# Side chains at the interface of a minibinder and a C39 peptidase

The target is a C39 family peptidase from Devosia, possibly a single domain of the full protein.

Target sequence: MTAPTAAFALRFITQRPREDGCGGVVLQMLTERPFDEIMARIGWGENDLRRSTWDDLIRILGEDGWQFGTPVECTSWDEVRGIAIVHVHDDHFMLYDAENAVFYDPFEFEGPQATSKRIPMRYLTVARPTTA

Starting minibinder, 93 residues: SELLRRFEEELEKVEEFQNEVLEEIRELKEFKEKHGEDDEFKERYLKISSRFHKVMRLINRVLNRVEKKTGDEELLERGEEMYMEFRYELKAL

Co-folded model of the target and the binder:
């Protein structure tokens, strides 16, 4: 039995009380690392409510060998390509799998969704590292 | 203890703010039932969403401090229920 290819469904993770910031959860869903590890790498302070920035997300993905270009402005979900980190209104980060049209929003309770009320503003398509 | 009492008072103040926003959510839901999602609804939703996220951050701040400074399970459970109920209400809108 051969291993699946890299393009596969993400494991949905909802943000929980005291887990400050959707950006950390987005990284959790992509990297499958524990939230506490992600928090330490971002450098959030004890009672800090600062949200993750694009620079934080890009730095950590780069450290984990992910491949990406630069964030791209957009006005609609139809512009988004591949599996992407998407910055939406209210300074919120989520994931969108444009190939399967599946929204992974940490604010949702039940799981991935077929639709979103969010207004996308900027996206970054990301790809898992490949071997040599 | 005096520290626990201070956190309880802080959470009660956040709850008052939460109740204000919950009333705004209820009013907007009634508006939506009568008028649909017109431009006025969309404008009001964005304003409520902003205030909603402010309350969520305040709840999280209190809970993080309670956990670290006291570990009091009863107060943590109360604040987590506040957080989850509030989040459900916005999603229902």
């Amino acid at each position: 039995m051969t291993a699946p290819t890299a393009a596969f469904a993400l494991r949905f993770i909802t943000q929980r009380p005291r887990e400050d910031g959707c950006g950390g959860v987005v990284l959790q869903m992509l990297t499958e690392r524990p939230f506490d590890e992600i928090m330490a790498r971002i450098g959030w302070g004890e009672n800090d409510l600062r949200r993750s920035t694009w620079d934080d997300l890009i730095r950590i993905l780069g450290e984990d060998g992910w491949q990406f270009g630069t964030p791209v402005e957009c006005t609609s979900w139809d512009e988004v390509r591949g599996i992407a980190i998407v910055h939406v209104h209210d300074d919120h980060f989520m994931l969108y799998d444009a190939e399967n049209a599946v929204f992974y929003d940490p604010f949702e309770f039940e799981g991935p969704q077929a639709t979103s009320k969010r207004i996308p503003m900027r996206y970054l398509t990301v790809a898992r590292p490949t071997t040599a | 203890s005096e520290l626990l009492r201070r956190f309880e008072e802080e959470l009660e103040k956040v709850e008052e703010f939460q109740n204000e926003v919950l009333e705004e959510i209820r009013e907007l839901k009634e508006f939506k039932e009568k008028h649909g999602e017109d431009d006025e609804f969309k404008e009001r939703y964005l304003k409520i969403s902003s205030r909603f996220h402010k309350v969520m951050r305040l709840i999280n701040r209190v809970l993080n401090r309670v956990e670290k400074k006291t570990g009091d399970e009863e107060l943590l459970e109360r604040g987590e229920e506040m957080y989850m109920e509030f989040r459900y209400e916005l999603k229902a809108l």

The target's site is built from loops. It includes the stretch from T14 to D20, another around D48 and L49, the pair H89 and D90, the aromatic rings of F107 and F109, and K117. The binder meets these loops mainly with its second and third helices. Every structure and every effect on binding described here comes from computer prediction, and none is measured.

Each trial makes one or two swaps in the working design, meaning the best design so far.

## The aromatic patch and the D48 loop

Q: Trial 1 is K91L. The binder's K91, on helix 3, lies against the target's F107 and F109 and forms a salt bridge with E108. Does the swap leave binding unchanged?

A: No, predicted binding goes up, and K91L enters the working design. Leucine gives up the salt bridge but touches all three target residues, while the binder's E37, F41 and Y45 gain contacts with the target's K117. A compact hydrophobic group probably suits the two rings better than a charged one.

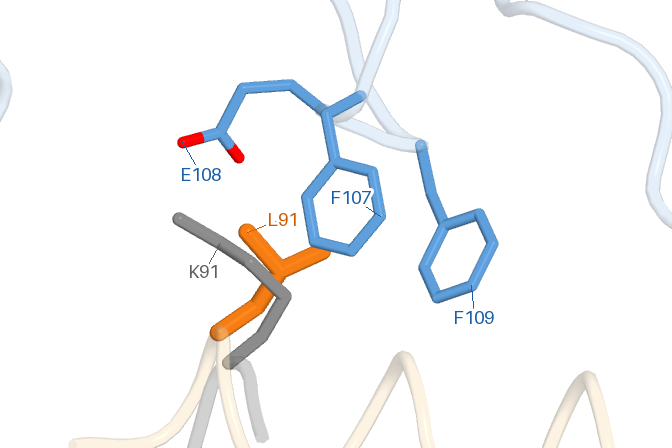
K91L beside the target's F107, E108 and F109, with the old side chain gray, the new one orange and target residues blue. Only one of the repeated predictions is pictured each time, with dashes for its possible hydrogen bonds; only those that persist from model to model count as bonds in the text.

Q: Trial 2 is K68R. In the working design, K68 on helix 2 only grazes the target's N47. Does the swap leave binding intact?

A: Yes, and it is predicted to improve it, so K68R is kept. Arginine forms a salt bridge with the target's D48, and the binder's R65 also settles against that aspartate. The charge is the same as before, so the gain may come from arginine's reach and its broad guanidinium group, which pairs well with a carboxylate.

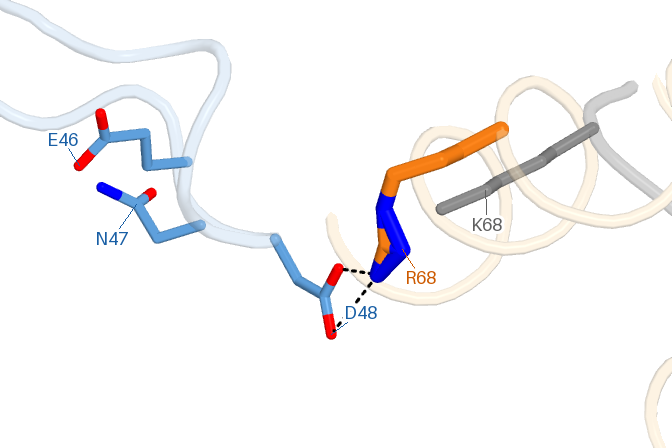
K68R with the target's E46, N47 and D48.

Q: Trial 3 combines F41Y and M56F on helix 2. The binder's F41 rests on the target's K117, and M56 on the target's F107. Which word fits this variant's binding, stronger or weaker?

A: Stronger, in the prediction, and both swaps are carried forward. Y41 hydrogen-bonds to the target's K117, as does the backbone of the binder's L93, and F56 sets a ring against the target's F107. The added hydroxyl and the aromatic packing are both plausible gains, but the trial cannot separate them.

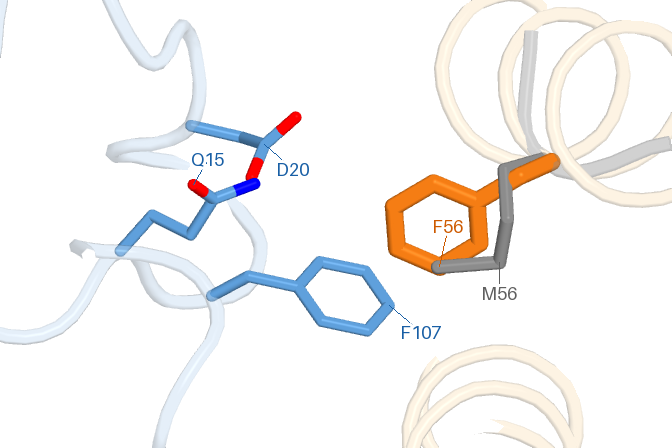
M56F with the target's Q15, D20 and F107.

## Around the target's F107 and K117

Q: Trial 4 is R87F. From helix 3, R87 hydrogen-bonds to the target's T14 and the backbone of Q15, P106 and F107, while lying against Q15, F107 and F109. What happens to affinity with phenylalanine here?

A: Predicted affinity falls sharply, and R87 stays. The new ring touches the target's F107 and F109 but makes none of the hydrogen bonds. Arginine seems to fasten two target loops at once, which packing alone does not replace.

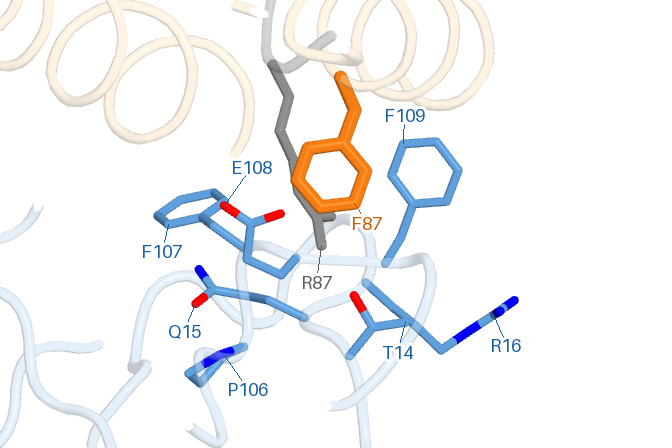
R87F with target residues including T14, Q15, P106, F107 and F109.

Q: Trial 5 is L93Y. L93, at the binder's C-terminus, hydrogen-bonds through its backbone to the target's K117. Does the swap leave binding unchanged?

A: No, modelled binding goes down a long way, and the swap is dropped. Tyrosine leans on the target's K117, but the backbone bond disappears, along with the contacts that the binder's Y41 and Y45 make there. The large ring may displace the lysine from its other partners.

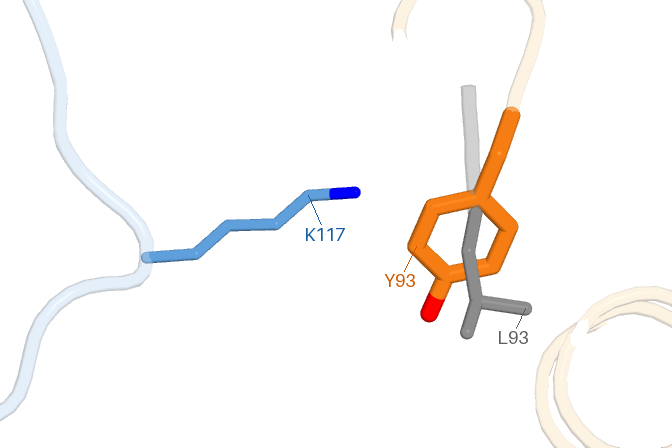
L93Y with the target's K117.

Q: Trial 6 is L91G. The binder's L91 sits against the target's F107, E108 and F109. Does glycine leave binding intact?

A: No, it impairs predicted binding, so L91 remains. Glycine has no lasting contact with the target, and the binder's R87 stops packing against F107. The missing side chain is the likely cause, and glycine's flexibility may also loosen the end of the helix.

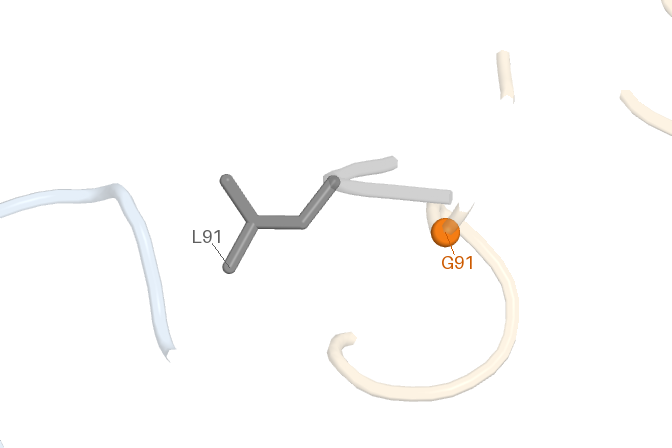
L91G, with the old binder laid onto the new pose and no target residue near enough to draw.

Q: Trial 7 pairs L46M with L90I. The binder's L46, on helix 2, touches the target's H89, and L90, on helix 3, touches the target's F107. Is this variant's binding stronger or weaker?

A: Weaker, as computed, and neither swap is kept. Both new residues hold their partners, and methionine also reaches the target's I119. However, the binder's F52 comes away from the target's F107, and its Y83 loses a hydrogen bond to the target's D20. Altered shape may disturb nearby packing, though either swap could be responsible.

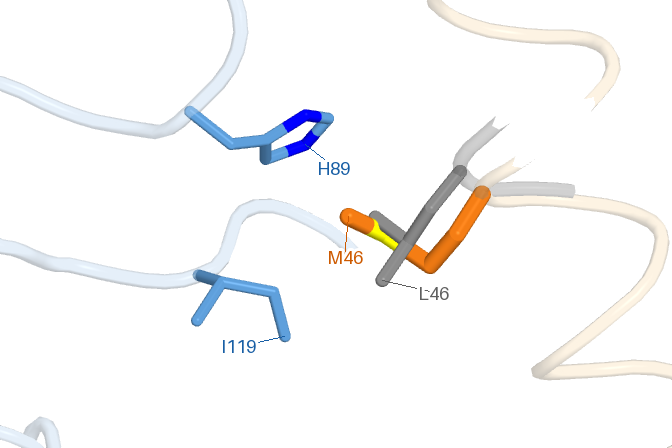
L46M with the target's H89 and I119.

Q: Trial 8 is F56E. The binder's F56 lies against the target's F107. What happens to affinity when glutamate is introduced?

A: Expected affinity falls, and F56 is retained. Glutamate loses the ring contact and sits near the target's D20, which is also negative. Lost packing and charge repulsion probably both contribute.

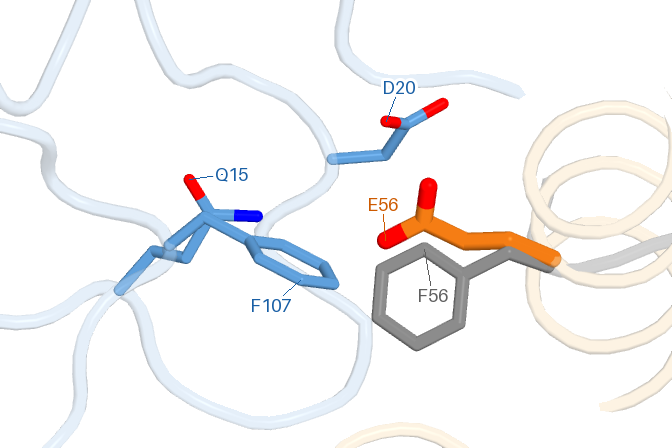
F56E with the target's Q15, D20 and F107.

Q: Trial 9 combines E37N and L91M. E37, in a binder loop, now only brushes the target's K117, while L91 contacts the target's F107, E108 and F109. Do these swaps leave binding unchanged?

A: No, predicted binding drops steeply, and both are discarded. N37 has no stable target contact. M91 keeps leucine's partners and adds a backbone hydrogen bond to the target's K117, yet the binder's Y41 and Y45 lose that lysine and its F52 loses F107. These indirect losses may explain the drop, which cannot be assigned to one swap.

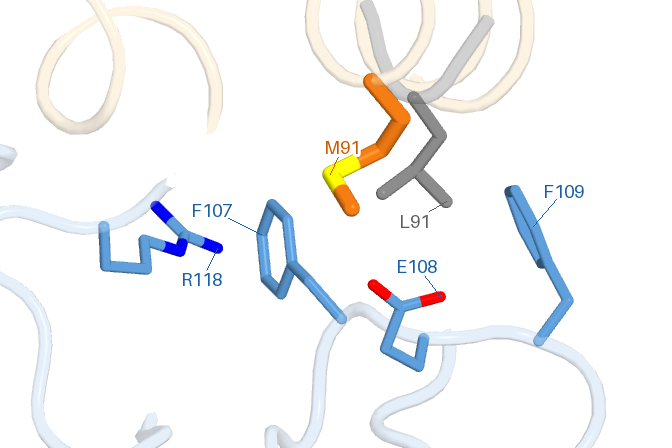
L91M with the target's F107, E108, F109 and R118.

Q: Trial 10 pairs F56Y with R87E. The binder's F56 touches the target's F107, and R87 bonds to the target loops carrying T14 and F107. Does the pair leave binding intact?

A: No, it severely impairs predicted binding, and the working design stands. The binder cannot be placed reliably on the target, so there are no new contacts to interpret. Glutamate cannot donate arginine's hydrogen bonds, which makes R87E a reasonable suspect given trial 4, but F56Y is not tested alone.

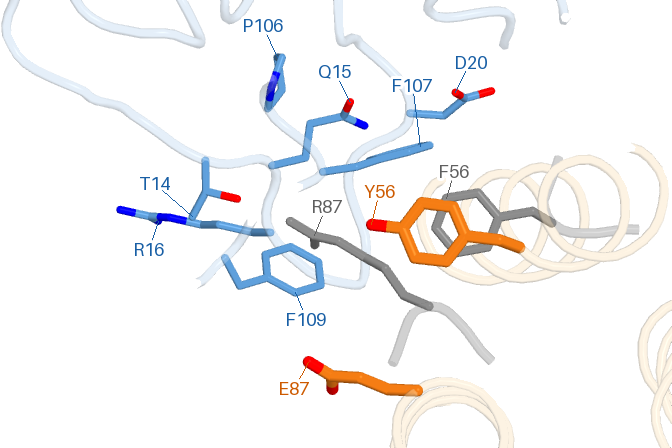
R87E and F56Y with target residues including T14, Q15, D20, P106 and F107.

## The target's R18, D48 and neighboring loops

Q: Trial 11 is L76I. The binder's L76, on helix 3, rests against the target's R18. Is binding stronger or weaker with isoleucine?

A: Weaker, by prediction, so L76 stays. Isoleucine makes no sustained target contact. The binder's N60 and L63 gain contacts with R18, but its Y83 lets go of the target's D20. Isoleucine branches closer to the backbone than leucine, which may leave it poorly shaped to reach the arginine.

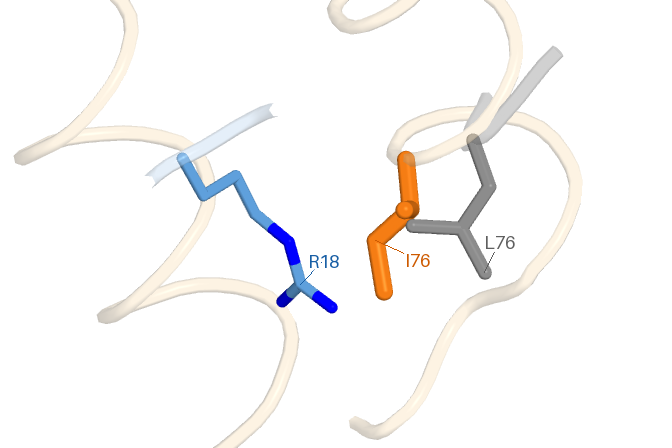
L76I with the target's R18.

Q: Trial 12 is N64Y. On helix 2, N64 nestles against the target's D48, hydrogen-bonding to its backbone and to the target's R50. What happens to affinity when tyrosine takes its place?

A: Computed affinity falls, and the swap is set aside. Tyrosine touches the target's E46 instead, and the binder's K69 gains a salt bridge there. These contacts apparently fail to repay the hydrogen bonds of the small amide, which can act as both donor and acceptor.

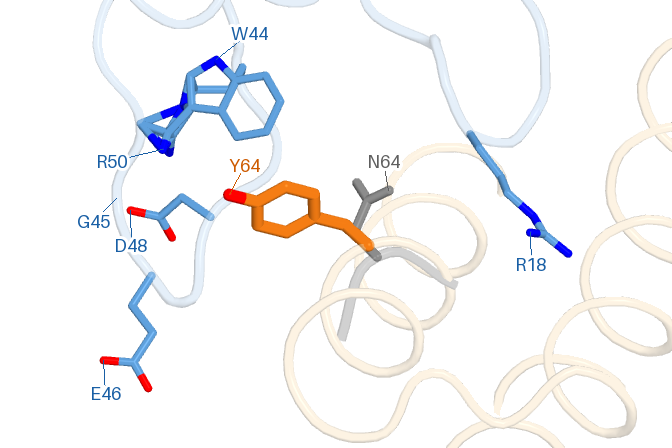
N64Y with target residues including E46, D48 and R50.

Q: Trial 13 is R87W. The binder's R87 bonds to the target's T14 and the backbone of Q15, P106 and F107. Does tryptophan leave binding unchanged?

A: No, predicted binding goes far down, and arginine again stays. Tryptophan contacts the target's F107 and F109 and keeps the bond to the F107 backbone, but loses the other hydrogen bonds. Together with R87F, this suggests that the site needs arginine's spread of donors more than an aromatic surface.

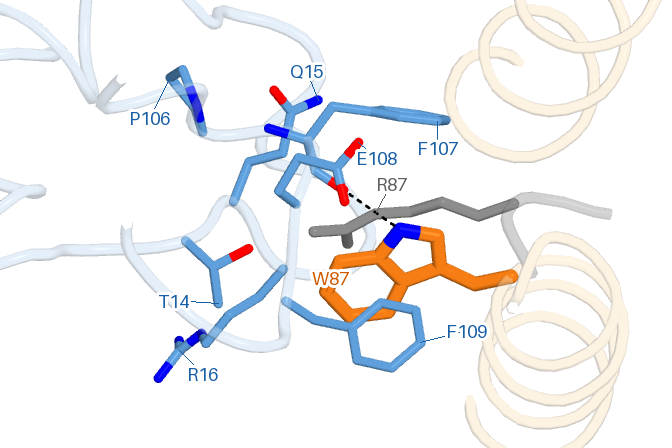
R87W with target residues including T14, Q15, P106, F107 and F109.

Q: Trial 14 combines E80D and L93A. E80, on helix 3, touches the target's P17 and forms a salt bridge with R18, while the binder's L93 backbone bonds to the target's K117. Do the swaps leave binding intact?

A: No, they impair modelled binding, and neither is adopted. D80 keeps both of glutamate's interactions, A93 scarcely reaches the target's K117, and the binder's Y83 separates from the target's D20. The lost contacts may account for the decline, but each swap's share is unknown.

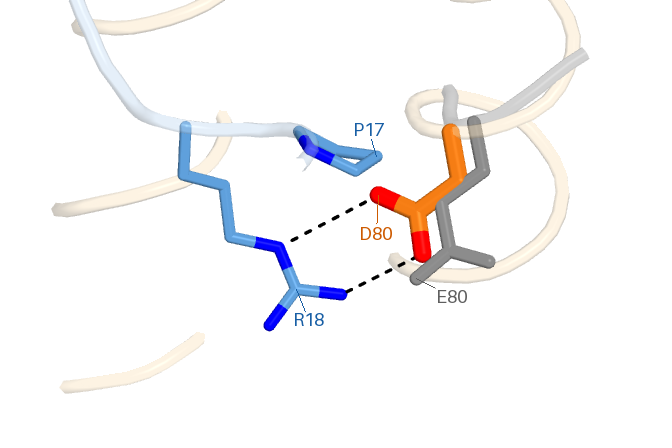
E80D with the target's P17 and R18.

Q: Trial 15 is F52I. The binder's F52, on helix 2, meets the ring of the target's F107. Which word describes the variant's binding, stronger or weaker?

A: Much weaker, as predicted, and F52 remains. Isoleucine finds no steady partner on the target, and the binder's Y83 again loses D20. Being hydrophobic seems insufficient here, probably because reaching F107 takes the length and flat face of a ring.

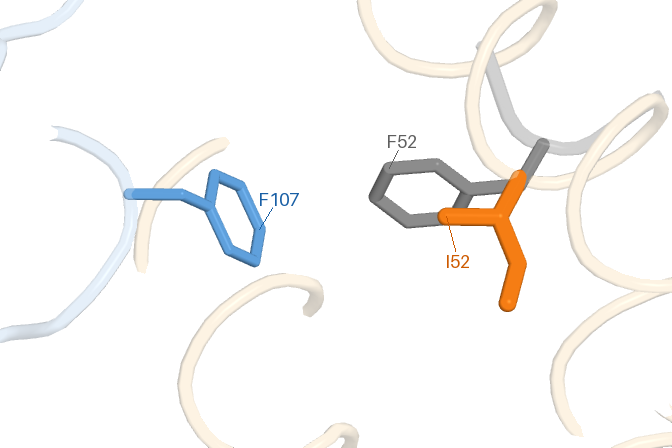
F52I with the target's F107.

Q: Trial 16 pairs L63Y with E80R. L63, on helix 2, just skims the target's P17, while the binder's E80 lies against P17 and pairs with the target's R18. What happens to affinity when both swaps are introduced?

A: Predicted affinity falls greatly, and both are rejected. Y63 lies against the target's R18, but R80 hardly touches it and the salt bridge is gone. Reversing the charge beside an arginine is a plausible cause, although the bulkier tyrosine may contribute.

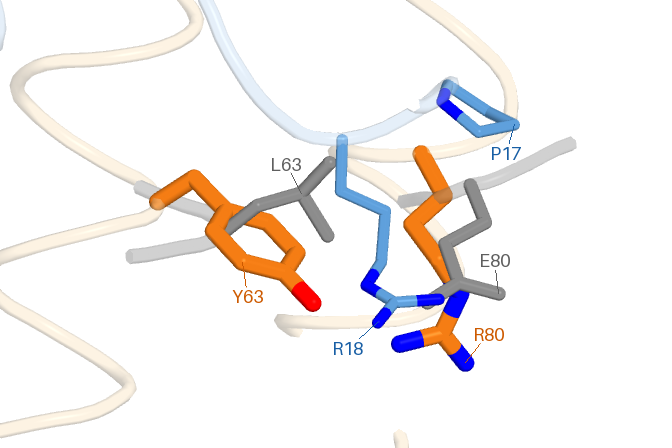
E80R and L63Y with the target's P17 and R18.

## The interface as a whole

The best design overall is the one from trial 3, carrying F41Y, M56F, K68R and K91L. It is predicted to bind far better than the starting design, and its interface is modelled with confidence.

Final sequence: SELLRRFEEELEKVEEFQNEVLEEIRELKEFKEKHGEDDEYKERYLKISSRFHKVFRLINRVLNRVERKTGDEELLERGEEMYMEFRYELLAL

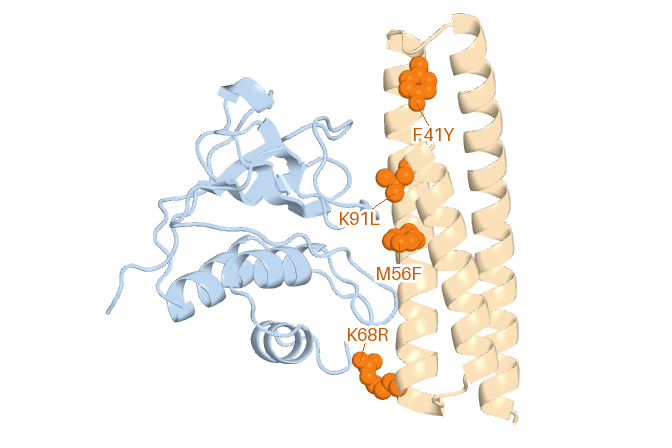
The final complex, with the target pale blue, the binder pale orange and the side chains that differ from the start as orange spheres.

Around the target's F107 and F109, the predictions favor close hydrophobic packing, with phenylalanine at binder position 52 and leucine at 91. F56 and L90 belong to the same binder cluster, although part or all of their evidence comes from paired swaps. Beside them, the predictions strongly favor arginine at 87, whose hydrogen bonds span two target loops.

Elsewhere they favor well-matched polar groups. The binder's R68 and N64 serve the target's D48 loop, while acidic side chains at binder positions 67 and 80, along with leucine at 76, surround the target's R18. The target's K117 is held by the binder's Y41, Y45 and the backbone of L93.

The predictions argue against aromatic replacements at binder positions 64, 87 and 93, an acid at 56, glycine at 91, and probably a positive charge at 80. They also disfavor isoleucine at 52 and 76, where shape and reach appear to matter even when the side chain stays hydrophobic.